Scientist: What is the target?

Colleague: Translation initiation factor IF-1 from Actinomycetota, a small protein that helps bacteria begin protein synthesis. The site spans a strand near its N-terminus, a nearby turn and a loop further along the chain.

Scientist: Here is the target: MSEKEQKIEVDGEVVESYKSGMYRIVLDNGHEALGYTAGKMRRYRIKILIGDRIKLELSPYDLTRGRIVYRYRESDGNVAQPPV

And the starting minibinder: QSEEEEEEEFRKLIEEHAKSEKEREKYLKIFNLIVYLRRRAKRSKSKKAKEEAKILKKAFKKYKKEIEAQ

Backbone model:
Amino acid sequence: MSEKEQKIEVDGEVVESYKSGMYRIVLDNGHEALGYTAGKMRRYRIKILIGDRIKLELSPYDLTRGRIVYRYRESDGNVAQPPV
Amino acid sequence: QSEEEEEEEFRKLIEEHAKSEKEREKYLKIFNLIVYLRRRAKRSKSKKAKEEAKILKKAFKKYKKEIEAQ
Repeated sequence: MSEKEQKIEVDGEVVESYKSGMYRIVLDNGHEALGYTAGKMRRYRIKILIGDRIKLELSPYDLTRGRIVYRYRESDGNVAQPPV
Repeated sequence: QSEEEEEEEFRKLIEEHAKSEKEREKYLKIFNLIVYLRRRAKRSKSKKAKEEAKILKKAFKKYKKEIEAQ
């Protein structure tokens, strides 16, 4: 099935772990968002740790919240985030 | 009519309508995120970027209404 329902996706880093699969995420330009793990993350047994880089799918109703849909792998160990 | 004029108008609404420093900071963070995402969407010509711009436009209008209603 097509996943063509459009959501805004952003990249960020996990900086804090909360209860119940919630995390504080710092986006690439310094903005913070609250991230939730989705059922798909559980099916793939993907564990989220502080310092992980992730992709967040933002809610159109609350741009400060989103679902974590991807965890970047160790092969991206060199982070090219310019300071602003 | 321009995006810069719309953005400046929104900043004015935040300054005029925010009831507290917490509310001002909340809306300024939302504003800065929307501006960032609009810039990112403009650099891509994909169908995804066009849809993102529509989502951002709706969100912008929603937040403007929220702060005006305070």

How are the swaps judged?

Colleague: Every structure and outcome is computed, with nothing measured in a lab. Each mutant is compared with the parent sequence, the best binder up to that point.

Scientist: Is Lys29 to Arg, in the binder's second helix, deleterious to binding?

Colleague: No, it is predicted to be neutral. Lysine grazes the target's His31, and arginine makes a backbone hydrogen bond with it. Both are long and positive, and the extra bond brings no clear benefit, so lysine stays.

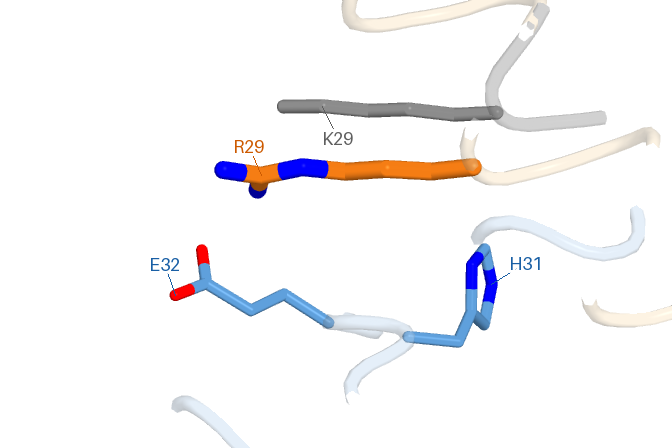
Lys29 to Arg near the target's His31 and Glu32, with the old side chain gray, the new one orange and target residues blue. In every panel, a dashed line is a polar contact in that particular model; the description keeps to bonds found in a majority of the models.

Scientist: Is binding better after Glu51 to His, in the third helix, or not?

Colleague: Not better; the prediction is essentially unchanged. Glutamate rests against the target's Gln6. Histidine also reaches the target's Glu5 and hydrogen-bonds to the Gln6 backbone, but added contacts need not mean a better design. Glu51 remains.

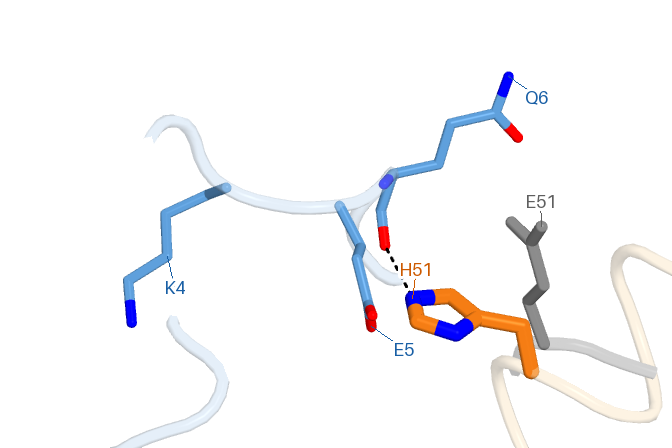
Glu51 to His beside the target's Lys4, Glu5 and Gln6.

Scientist: Would Leu33 to Asp leave the binder binding any differently from the parent sequence?

Colleague: Yes, far more weakly in the prediction. This second-helix leucine lies against the target's His31 and Leu63, whereas the mutant has no reliable bound arrangement. Burying a charge on that largely greasy patch is probably costly.

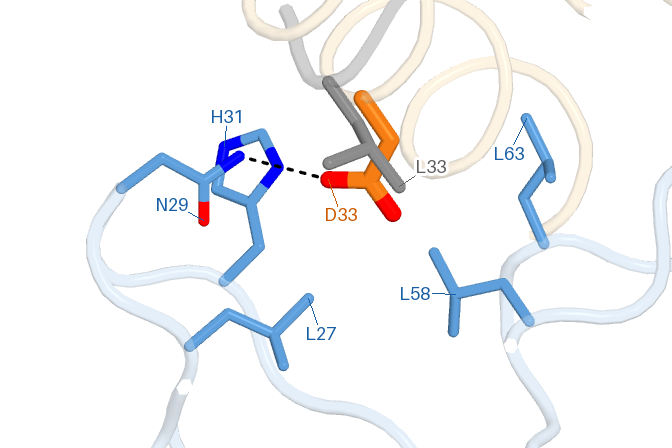
Leu33 to Asp among the target's Leu27, Asn29, His31, Leu58 and Leu63.

Scientist: How would binding shift with Arg40 to Ile, Lys48 to Ala and Leu56 to Pro?

Colleague: It would likely weaken. In the parent sequence, Arg40 hydrogen-bonds to the backbone of the target's Glu9, while Lys48 and Leu56 touch the target's Gln6 and Ile8 respectively. The mutant cannot be placed with confidence. Isoleucine cannot make that bond and proline tends to break helices, but their effects are inseparable here.

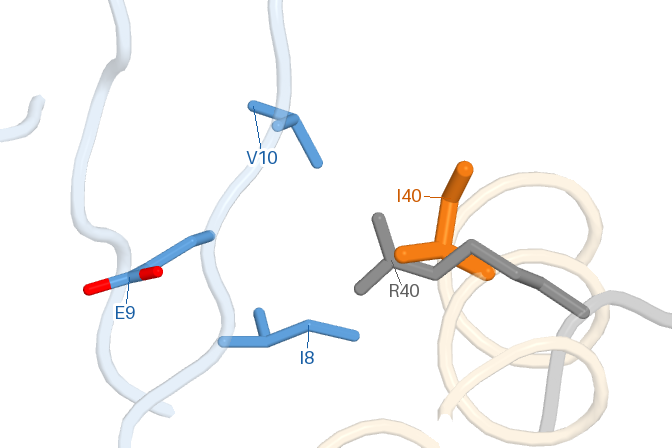
Arg40 to Ile by the target's Ile8, Glu9 and Val10.

Scientist: What's the verdict on Lys62 to His, in the third helix?

Colleague: Favorable: stronger predicted binding. Lysine only brushes the target's Tyr61, while histidine lies against it and hydrogen-bonds to its backbone. A compact polar ring seems to suit that spot. The binder also gains contacts with the target's Pro60, Leu63 and Thr64, while losing some with His31 and Ile8. This becomes the parent sequence.

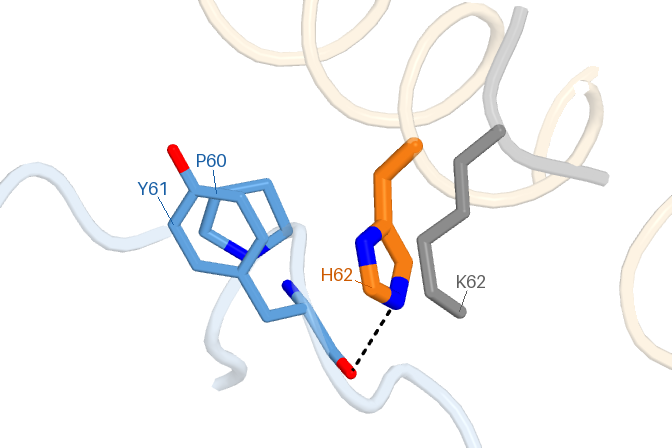
Lys62 to His beside the target's Pro60 and Tyr61.

Scientist: Would ordering His62 to Glu give me a better binder than I have now?

Colleague: No, a worse one is expected. Glutamate makes no lasting contact, losing both interactions with the target's Tyr61, and the binder's Ala59 leaves the target's Pro60. With lysine also inferior, the ring apparently fits better than a flexible chain of either charge. His62 stays.

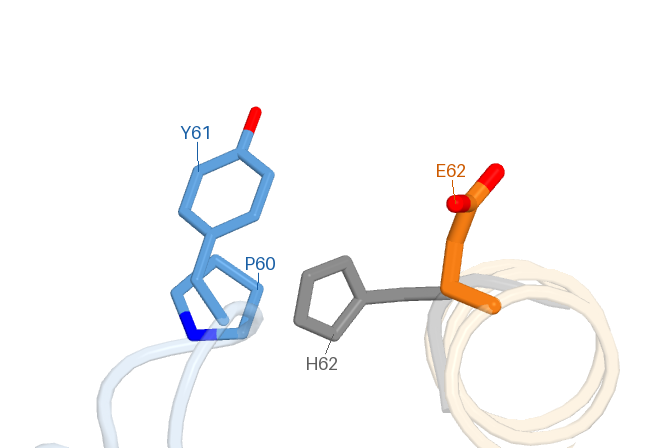
His62 to Glu near the target's Pro60 and Tyr61.

Scientist: Is Tyr36 to Trp, in the second helix, deleterious?

Colleague: No, it is predicted to be advantageous. Tyrosine covers the target's Asn29, and tryptophan extends over Asp28 too, so the broader ring probably covers this turn better. The binder's Lys29 also settles against the target's His31. Trp36 is carried forward.

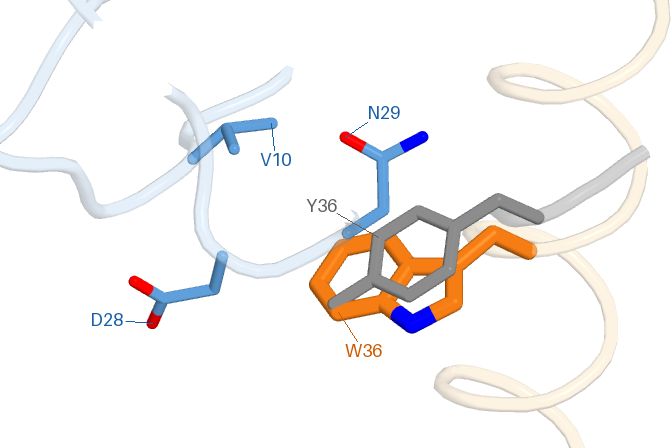
Tyr36 to Trp by the target's Val10, Asp28 and Asn29.

Scientist: Is binding better after Tyr63 to Phe, in the third helix?

Colleague: No, the prediction is worse. Tyrosine leans on the target's Leu63 and hydrogen-bonds to its backbone. Phenylalanine lacks only the hydroxyl, yet keeps no stable contact, suggesting that the bond holds the ring in place. Tyr63 stays.

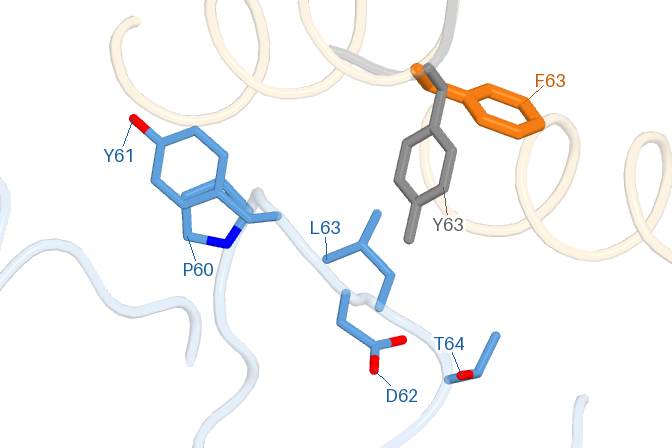
Tyr63 to Phe along the target's loop from Pro60 to Thr64.

Scientist: Would Ile34 to Leu, Arg40 to Asp and Lys48 to Arg make any difference?

Colleague: Yes, modelled binding is much weaker. Leu34 keeps isoleucine's contact with the target's Leu63. Lys48 by now forms a salt bridge with the target's Glu9, which arginine preserves. Asp40, however, loses the bond to the Glu9 backbone and puts an acid near an acid. It is the likeliest culprit, though not isolated.

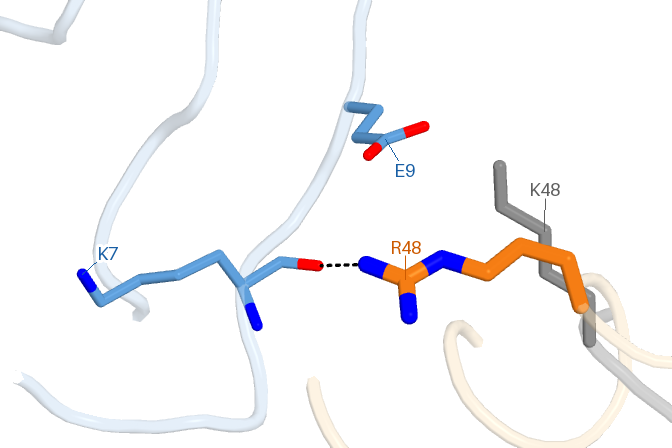
Lys48 to Arg near the target's Lys7 and Glu9.

Scientist: How would binding shift with Ile30 to Arg, Lys48 to Ile and Ala59 to Val?

Colleague: It would likely weaken sharply. The original residues meet the target's Thr64, Glu9 and Pro60 respectively, and the mutant yields no trustworthy complex. Arginine charges a nonpolar contact, isoleucine cannot form the salt bridge, and valine may crowd the target's proline. Any of these could contribute.

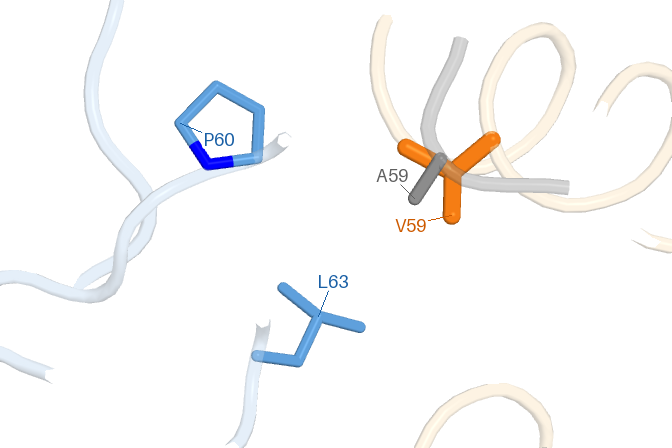
Ala59 to Val beside the target's Pro60 and Leu63.

Scientist: What's the verdict on His17 to Lys, Ile55 to Leu and Tyr63 to Leu?

Colleague: Unfavorable: weaker predicted binding. Position 17, in the first helix, is off the interface either way. Leu55 still lies along the target's Gln6 to Ile8 but loses Pro60. The binder's new Leu63 gives up tyrosine's hold on the target's Leu63, which echoes the phenylalanine result and makes it the main suspect.

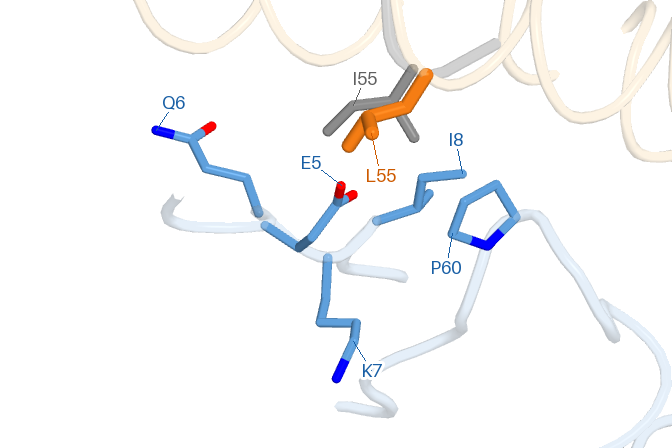
Ile55 to Leu against the target's Glu5 to Ile8 and Pro60.

Scientist: Would ordering Asn32 to Lys, Ile34 to Tyr and Lys58 to Phe give me a better binder?

Colleague: No, a much worse one is predicted. Lys32 loses asparagine's faint contacts with the target's Asn29 and His31. Tyr34 only skims the target's Leu63, where isoleucine sat snugly, and position 58 trades the target's Gln6 for Tyr61. The binder's Trp36 also loses the target's Asp28, and His62 its hydrogen bond. The new rings may shift the fit, but no one swap can be blamed.

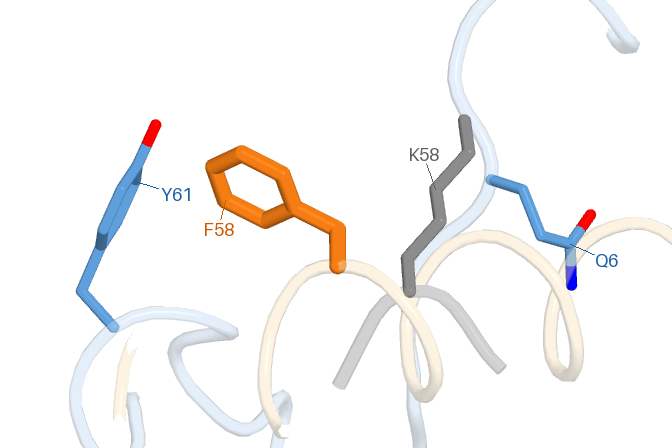
Lys58 to Phe with the target's Gln6 and Tyr61.

Scientist: Are Phe10 to Ala, Glu52 to Gln and Ile55 to Leu deleterious together?

Colleague: No, they are computed to be advantageous, and all enter the parent sequence. Position 10 makes no lasting target contact, and Leu55 again loses the target's Pro60. Glu52 hardly reached the target's Glu9, whereas glutamine hydrogen-bonds to the backbone of both Lys7 and Glu9. Replacing a negative charge with an amide that can donate bonds plausibly helps, although the credit belongs to the set.

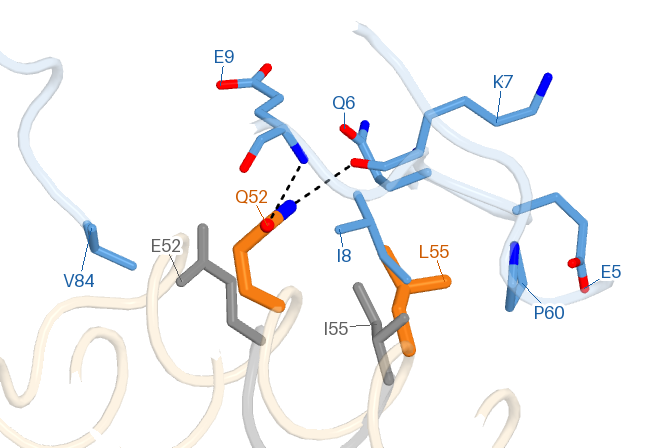
Ile55 to Leu and Glu52 to Gln by the target's Glu5 to Glu9, Pro60 and Val84.

Scientist: Is binding better after Leu33 to Met, Lys48 to Arg and Tyr63 to Lys?

Colleague: No, it's far worse in the prediction. Met33 keeps the target's Leu27 and trades Asn29 for Leu63, while Arg48 retains the salt bridge. But Lys63 loses tyrosine's grip on the target's loop, and the binder's Gln52 loses its bond to the target's Glu9. Removing tyrosine probably contributes, though it may not explain the whole drop.

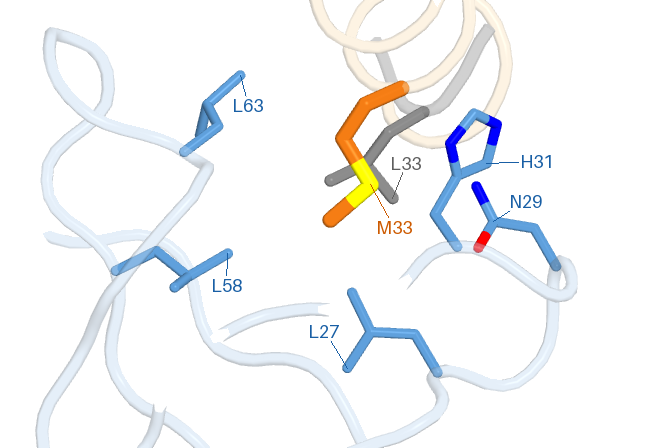
Leu33 to Met among the target's Leu27, Asn29, His31, Leu58 and Leu63.

Scientist: Would Trp36 to Thr, Ser44 to Phe and Tyr63 to Lys change binding?

Colleague: Yes, it is expected to be far weaker. The small Thr36 reaches the target's Asn29 but not Asp28, and Lys63 again makes no lasting contact. The binder's Arg40 and His62 also lose their hydrogen bonds. Phe44, in a binder loop, newly touches the target's Pro83, which evidently does not compensate.

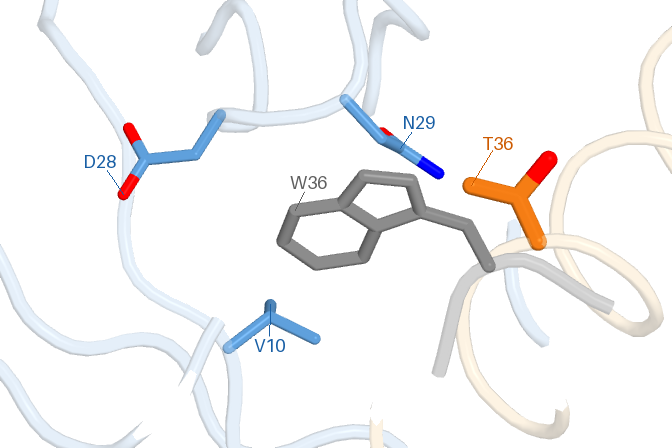
Trp36 to Thr near the target's Val10, Asp28 and Asn29.

Scientist: How would binding shift with Trp36 to Gln, Ser46 to Leu and Gln52 to Phe?

Colleague: It would likely weaken greatly, and no dependable bound structure emerges. Ser46 is a loop residue with no regular target contact. The other swaps remove the ring over the target's Asp28 and Asn29 and the amide bonded to its strand, so either or both could be responsible.

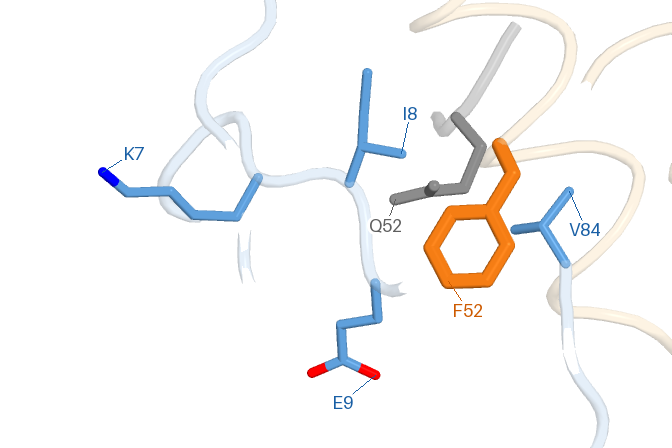
Gln52 to Phe by the target's Lys7, Ile8, Glu9 and Val84.

Scientist: What's the verdict on Lys19 to Gly, Lys29 to Arg and Tyr63 to Leu?

Colleague: Unfavorable: predicted binding falls. Position 19 sits in a loop off the interface, and Arg29, neutral earlier, still meets the target's His31. Suspicion again rests on replacing Tyr63, since leucine keeps neither its backbone bond nor its contact with the target's Leu63.

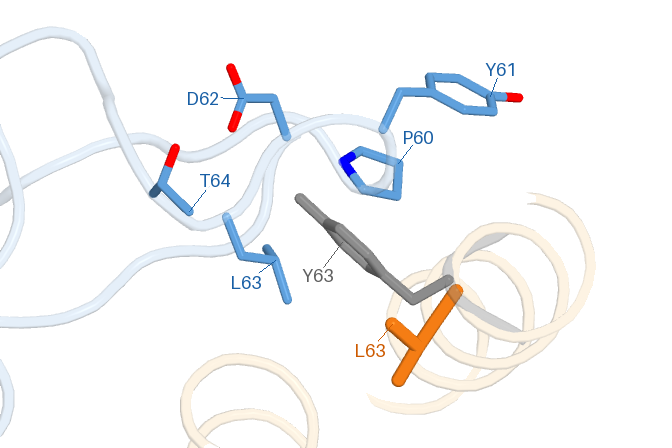
Tyr63 to Leu along the target's loop from Pro60 to Thr64.

Scientist: Would ordering Lys54 to Glu, Lys64 to Ile and Ile67 to Val give me a better binder?

Colleague: Yes, a better one is predicted, and the swaps are kept. None of these third-helix positions steadily touches the target before or after, so contacts don't explain the gain. An effect on the binder's own charge or helix packing is only a guess.

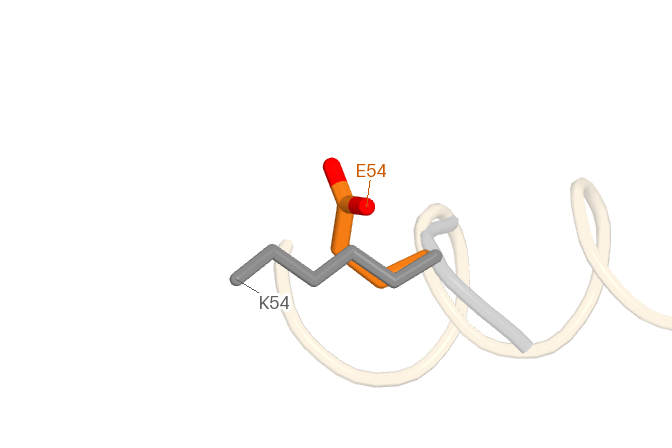
Lys54 to Glu, with no target residue close enough to be drawn.

Scientist: Which design is best overall?

Colleague: That last mutant, which is predicted to bind far better than the start, with a confidently modelled interface. It carries Ala10, Trp36, Gln52, Glu54, Leu55, His62, Ile64 and Val67.

Its sequence is: QSEEEEEEEARKLIEEHAKSEKEREKYLKIFNLIVWLRRRAKRSKSKKAKEQAELLKKAFKHYIKEVEAQ

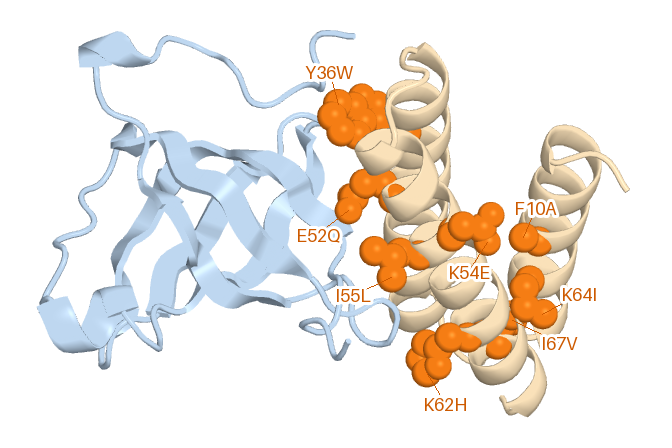
The final complex, with the target pale blue, the binder pale orange and side chains that differ from the start as orange spheres.

Scientist: So what does this target want from a binder?

Colleague: The predictions favor a nonpolar face on the second and third helices, bordered by hydrogen bonds to the target's backbone. The clearest preferences, from single swaps, are leucine over aspartate at binder position 33, tryptophan at 36 over the target's Asp28 and Asn29, histidine at 62 against its Tyr61, and tyrosine at 63 bonded to its Leu63.

Grouped swaps and contacts suggest keeping Arg40, Gln52 and a positive residue at 48 around the target's Glu9. They also favor aliphatic side chains at 30, 34, 37, 55 and 56, and a small one at 59 facing the target's Pro60. Positions 29 and 51 tolerate the alternatives tried.

The predictions argue against acids at 33 or 62 and any of the tested replacements for Tyr63. Less certainly, they discourage an acid at 40, shrinking Trp36 and putting proline in the third helix.